Mutating a nanobody against a Thalassospira solute-binding protein

The target was a solute-binding protein family 3/N-terminal domain-containing protein from Thalassospira, or possibly one domain of it: MAKVRPVPTPPVITATRRGPNAEKCTKLRASGAGGWEPVTYLDDRKVARGVGVDILQEFAGKNQLEAEIDLSIPWNRGILMLANGEIDVMAGAYFTLERDAKFLYSRPFASDDVMVFQNASHTFDVNEVRDLIHRRGARPQGGSYGDFLDHYATDYLDIIFSPTGNRILDLLINQRVDYVMLGRYDGLANIANDRIADQIHMVETPLVKNPVMFMFSRKSPCLELVPQLNHFIAELEKTGRLMEMTEIHLPTVP

The starting nanobody, numbered sequentially rather than by an antibody scheme, was: QLQLVESGGGLVQAGGSLRLSCTASGFANAMGWFRQGPGKEREFVASIWWDGISTNYADSVKGRFTISRDNAKNTLYLQMNSLKSEDTAVYYCAAQTYESLLGLTKESRADYWGKGTRVTVSS

Computed backbone of the complex, before any changes:
Amino acid sequence: MAKVRPVPTPPVITATRRGPNAEKCTKLRASGAGGWEPVTYLDDRKVARGVGVDILQEFAGKNQLEAEIDLSIPWNRGILMLANGEIDVMAGAYFTLERDAKFLYSRPFASDDVMVFQNASHTFDVNEVRDLIHRRGARPQGGSYGDFLDHYATDYLDIIFSPTGNRILDLLINQRVDYVMLGRYDGLANIANDRIADQIHMVETPLVKNPVMFMFSRKSPCLELVPQLNHFIAELEKTGRLMEMTEIHLPTVP
Amino acid sequence: QLQLVESGGGLVQAGGSLRLSCTASGFANAMGWFRQGPGKEREFVASIWWDGISTNYADSVKGRFTISRDNAKNTLYLQMNSLKSEDTAVYYCAAQTYESLLGLTKESRADYWGKGTRVTVSS
């Protein structure tokens, strides 16, 4: 089943007068995945971390709100709680049409894309997946890069699955492969950890786009704040702070 | 609340085979097996994505173990062949119900766990 990854135009939300029994937004109750670096995760001390967490905490402070962030709630239970209005926001989610019908998305604050990495001395043009057919590739074993890419790689690409991510870029440096597929953040973390930025080229066009957004309950008294949250995210992006916040949380390389 | 119930553990002689099952009470994007041997930390064994095709195996079990899932029954299987004494462990079913590019190859990525089933491989 293919996931839909388009980035919608953020909705224009006007403040609405709630009925006589409507709650006011005084708390921003959030959950999210507990193992999704750099978006939302629990550190070794079980403290909520991630760029999604940081954005919500700073935003809440600026708006005189309490931020209550609990990443220990399993994801699918969190989704049910979001639908019922028991929490206000998931602090990171991919876009799907099904979710867009049920929930309200913010603008993207992260891009969990599948990228192509090359030896900086031996680059080649990649605009689409078929440009990889004549090349030797590698990717980490485990996980899925989506139904289309996974099946395409199996059927048409000369690609090996590396047991761990910490040595996969060595294959590029030693010219054992022509390219490596990695999640954007995994690749950036490996480059930084090994201090090899001058030897590795990341192709700018992603193979799969996975924008990551806040996802709000339509029952939340805090919906009126979504336009301000979108503005805050845009300011973080414009000033370069969003990248700095993300870099703090890049996945650890074993 | 997703519930994971393992079965199929037991005593088996080295070189033998055993099939583990894990019944889930609902859908999960990824499911997998982890194991904890005597005096050891829990380690990754195998995982499988919801499509039933995208799999990952620890090097120590590659070629001997096969993971599969039946989405109609919400059931995960681990076929364990050519068992060794080193395979003695409590085997845990794990599930990941959120999406990400990070595969279910680390303990921290699971948001649900079963109670485990013991496998003992004797000489």

All structures and effects described here were predicted by computation and assessed at the binding interface, not measured.

The first variant, S54T/Y112F, was predicted to impair binding severely. In the starting nanobody, Y112 lay against target P74 and N76 and hydrogen bonded to N76, while S54 only grazed target G143, S144 and D150. Phenylalanine lacks the tyrosine hydroxyl, and threonine adds a methyl group near the backbone. Either could have mattered, but the variant could not be placed reliably on the target, so its contacts were unknown. The starting design remained the current lead.

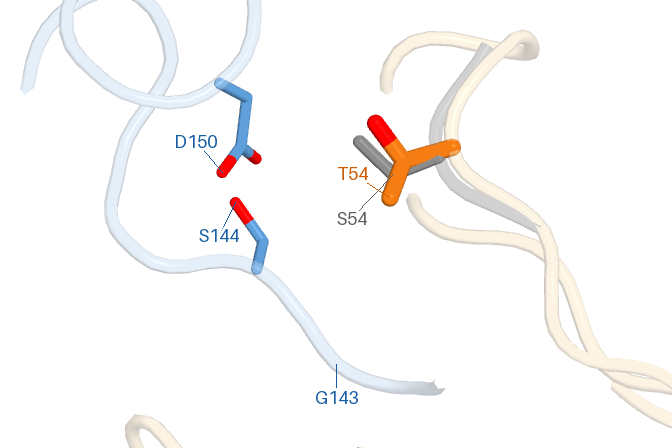
S54T is overlaid on the earlier design's pose, with the old side chain gray, the new one orange, and target G143, S144 and D150 blue. Throughout, dashed lines are the polar contacts of just the one model drawn; the discussion ignores those that don't recur across predictions.

S100R/D111N came out far behind in the prediction. Binder S100 had rested against target W36, and binder D111 had contacted target P74 and hydrogen bonded to the backbone of W75. No dependable model of the new complex emerged. Arginine may have been too large for the space beside W36, or neutral asparagine a poorer partner for the backbone than aspartate.

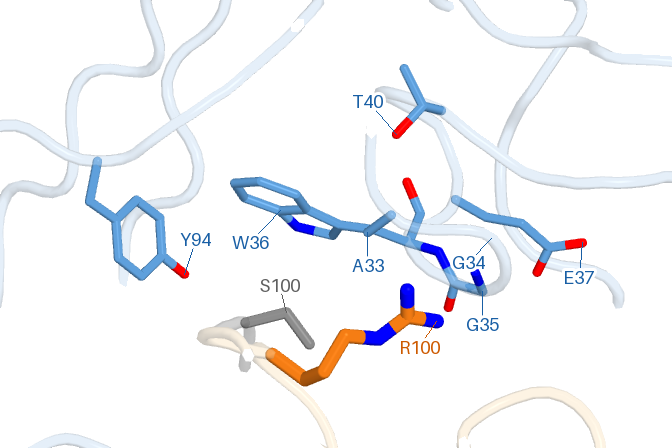
S100R is overlaid on the earlier pose near target G35, W36, E37 and Y94.

L101M/R109H was predicted to improve binding and became the current lead. Binder L101 had sat against target D112, V114 and Y145, with its backbone hydrogen bonded to target Y94. Methionine gave up V114, kept the rest, and added a hydrogen bond from its backbone to D112. Binder position 109 only brushed target G35, before and after. Elsewhere, binder Y98 gained a hydrogen bond to the G35 backbone and binder E99 a salt bridge with target R5, while binder W50 lost contact with target D147. The new polar contacts may explain the gain, but neither mutation was tested alone.

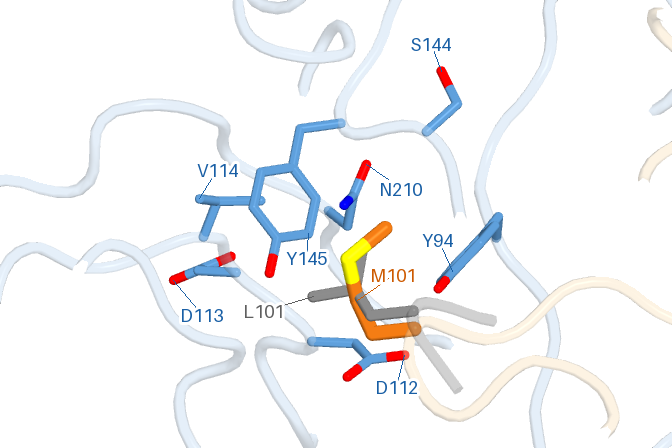
L101M is shown with target Y94, D112, V114 and Y145.

With D51N, predicted affinity increased, and the mutation was carried forward. Binder D51 made only a glancing contact with target S144, and in the starting design it had lain close to the like charges of target D147 and D150. Asparagine hydrogen bonded to both aspartates. Its amide is about the size of a carboxylate but is neutral and donates hydrogen bonds, which probably suited this acidic patch. Nearby, binder W49 gained a hydrogen bond to target S144, and binder W50 and I53 settled against target D147 and D150, respectively. The salt bridge to target R5 and the hydrogen bond to target Y94 were among the contacts given up.

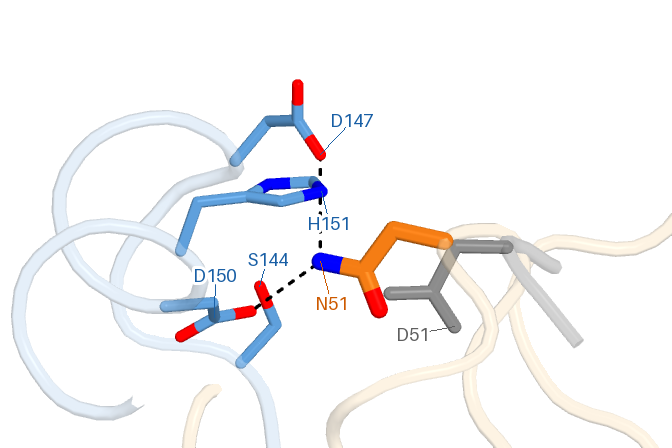
D51N is shown with target S144, D147, D150 and H151.

S54L/D111L was predicted to be strongly deleterious. In the current lead, S54 hydrogen bonded to the backbone of target G143, and D111 to that of target W75. A leucine side chain can make neither bond, a plausible cause, although the variant's placement was too uncertain to confirm it.

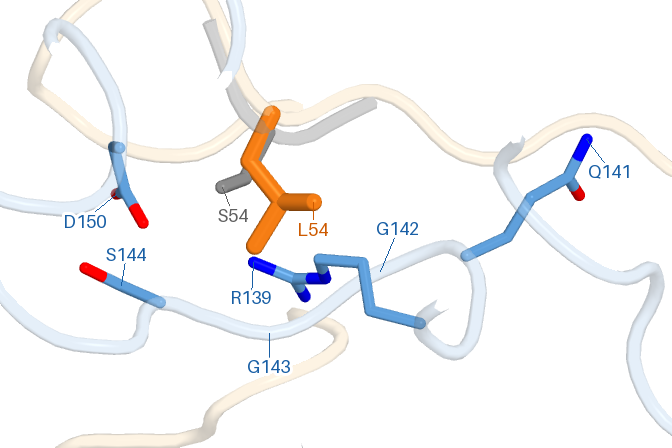
S54L is overlaid on the earlier pose beside target G142, G143, S144 and D150.

Y112E decreased predicted affinity. Glutamate still touched target P74 but lost both the packing and the hydrogen bond that tyrosine had made with target N76. Contacts also shifted farther away, with binder I53 leaving target D150 and binder S100 returning to target W36. This single mutation suggested that the tyrosine, with its broad ring and hydroxyl, fitted the surface at N76 better than a flexible acid did.

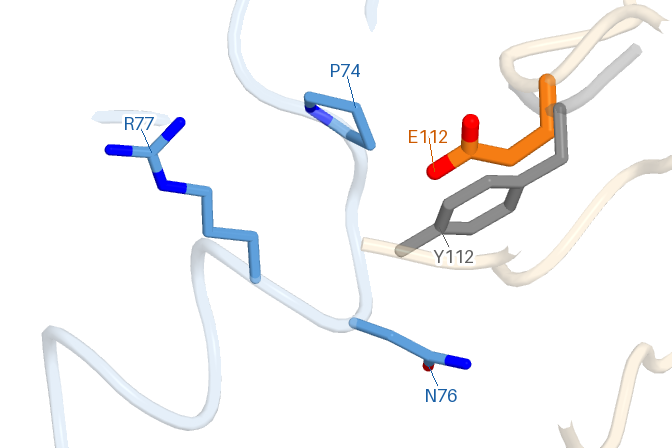
Y112E is shown with target P74, N76 and R77.

S54G/Y98T fell far behind the current lead in the prediction and gave no trustworthy binding geometry. Binder Y98 had lain against target A33, G35 and W75 and hydrogen bonded to the G35 backbone. Threonine was probably too short to cover that surface, while glycine removed the hydroxyl of binder S54 beside target G143. The two effects could not be separated.

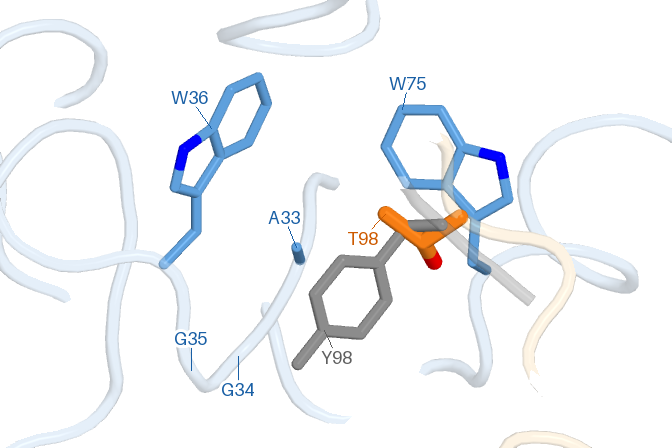
Y98T is shown with target A33, G34, G35, W36 and W75.

W49F/N51D was predicted to impair binding. Binder W49 had both packed against target S144 and hydrogen bonded to it, whereas phenylalanine, smaller and without the indole NH, hardly reached it. At binder position 51, the hydrogen bonds to target D147 and D150 gave way to a negative charge close to D147, and neighbouring binder W50 and I53 lost their packing on this part of the target. This agreed with the D51N result, though W49F may have shared the cost.

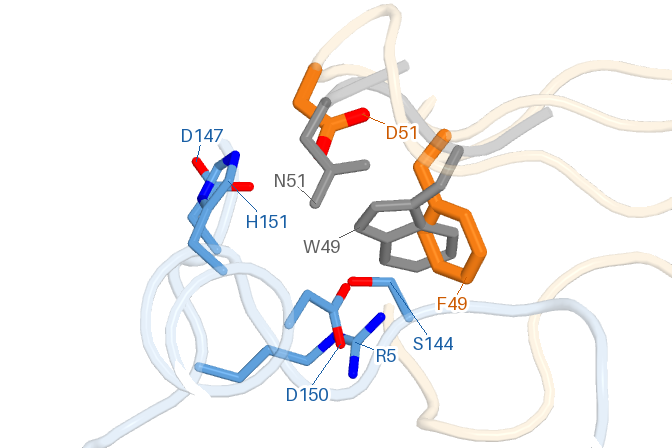
W49F and N51D are shown with target S144, D147, D150 and H151.

With I53W/G103M, predicted affinity decreased sharply. Tryptophan lay against target D150 and H151, as isoleucine had. Methionine reached target P140, G142 and G143, where glycine had only skimmed G143. However, the hydrogen bonds from binder N51 to target D147 and from binder Y112 to target N76 disappeared. The added bulk may have shifted the nanobody, but the contacts did not fully explain so large a drop.

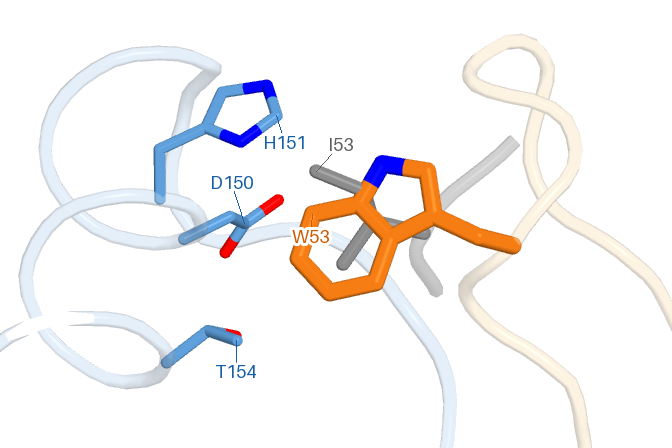
I53W is shown with target D150, H151 and T154.

S54R/D111G was predicted to impair binding greatly, and the complex could not be modelled with confidence. The mutations replaced the short polar residues that had bonded to the backbone at target G143 and W75. Arginine may have crowded the glycine-containing loop, and glycine had no side chain to offer target P74 or W75.

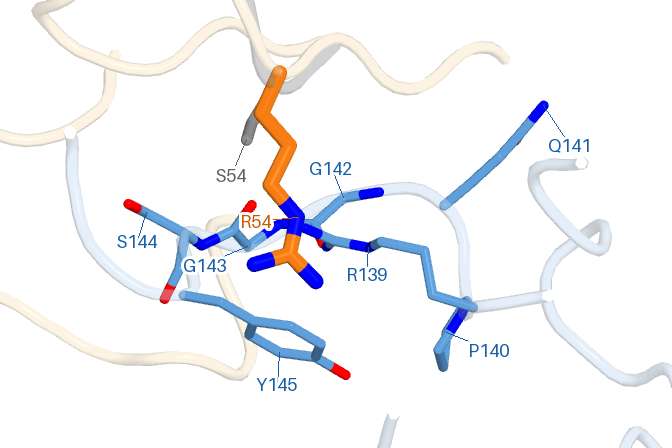
S54R is overlaid on the earlier pose along target residues R139 to Y145.

N51R/Y98M came out far behind in the prediction, with no reliable bound structure. Arginine might seem a natural partner for target D147 and D150, but it is much longer than the asparagine that had bonded to them. Methionine lacked the ring and hydroxyl that binder Y98 had presented to target A33, G35 and W75. Because both changed together, the variant did not show whether a positive charge at binder position 51 was tolerated.

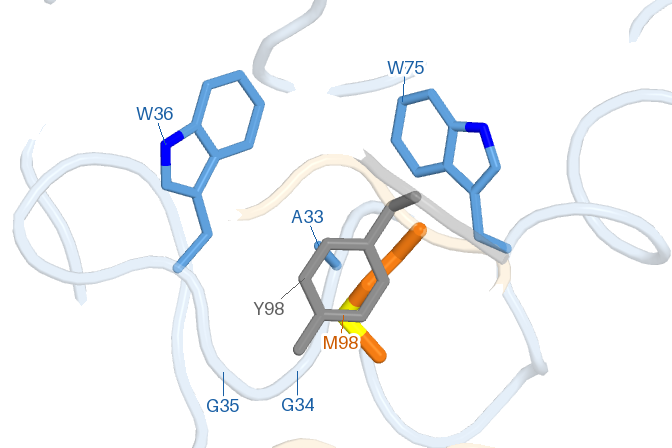
Y98M is overlaid on the earlier pose near target A33, G35, W36 and W75.

S100G was predicted to be deleterious. The serine had only lightly touched target G143 and S144 in the current lead, and glycine was similarly loose against target W36, Y94 and D112, so direct contacts explained little. Despite some gains elsewhere, binder N51 lost its hydrogen bond to target D147, and binder T97 and Y112 lost theirs to target N76. Glycine may have altered the shape or flexibility of the binding loop.

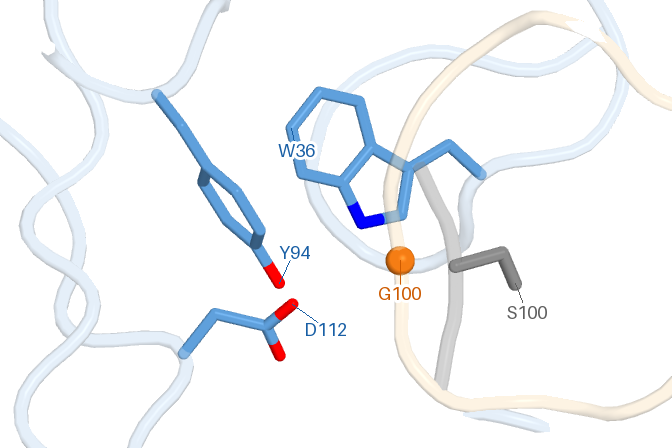
S100G is shown with target W36, Y94 and D112.

T55G/D111N brought a large decrease in predicted affinity and left the binding mode unresolved. Binder T55 had made only marginal contact with target Q141 and G142, whereas binder D111 had engaged target P74 and the W75 backbone. Each variant so far that replaced D111 had fallen far behind, suggesting a need for its carboxylate, although each also carried another mutation.

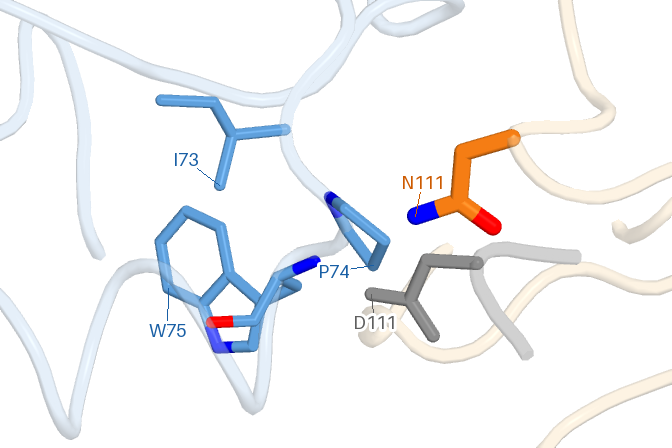
D111N is shown with target I73, P74 and W75.

M101L/L102R came out ahead in the prediction and became the current lead. Binder L102 had sat loosely near target G35, E37, G143 and D186. Arginine formed salt bridges with E37 and D186 and lay against target P251. The restored binder L101 kept contact with target D112 and Y145 and traded G183 for V114, while binder S100 regained target W36. Pairing a positive side chain with the nearby acids was the likeliest source of the gain, though L102R was not tested alone.

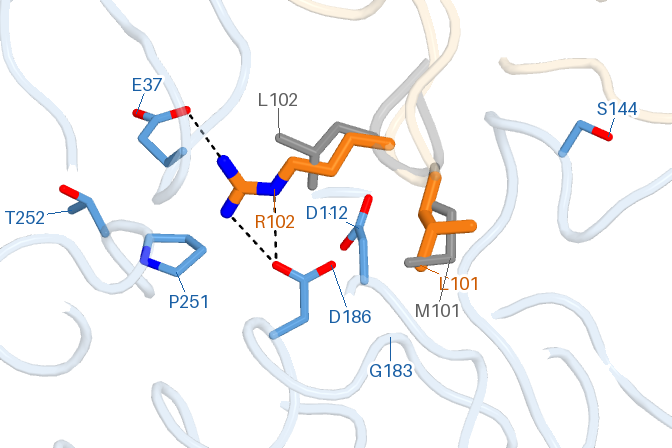
M101L and L102R are shown with target E37, D112, G183, D186 and P251.

That variant was the best overall, far ahead of the start in the prediction and with a confidently modelled interface. Its net changes were D51N/L102R/R109H, giving this sequence: QLQLVESGGGLVQAGGSLRLSCTASGFANAMGWFRQGPGKEREFVASIWWNGISTNYADSVKGRFTISRDNAKNTLYLQMNSLKSEDTAVYYCAAQTYESLRGLTKESHADYWGKGTRVTVSS

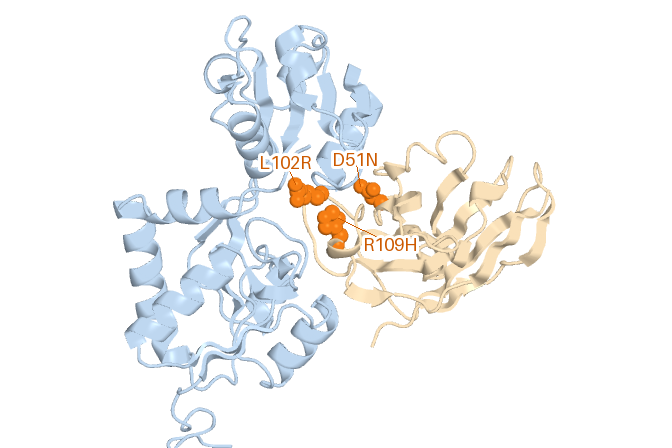
The final complex is shown with the target pale blue, the binder pale orange, and the side chains that differ from the start as orange spheres.

Against this target, the predictions favored a binder that complemented the acidic patches: a neutral hydrogen bond donor, N51, facing target D147 and D150, and a long positive side chain, R102, reaching target E37 and D186. Aromatic residues able to hydrogen bond supported the interface, with binder W49 at target S144, binder Y98 at target A33, G35 and W75, and binder Y112 at target P74 and N76. Leucine or methionine at binder position 101 supplied packing against target D112 and Y145. Binder H109 ended up against target G35, but its own contribution was unknown.

The favored designs also kept short polar residues, binder S54 and D111 against the target backbone and S100 within the binding loop. The changes to avoid, as predicted by single mutations, were an acid at binder position 51 or 112 and glycine at 100. Paired mutations argued, with less certainty about the cause, against replacing binder S54, Y98 or D111 and against adding bulk at 53 and 103 together.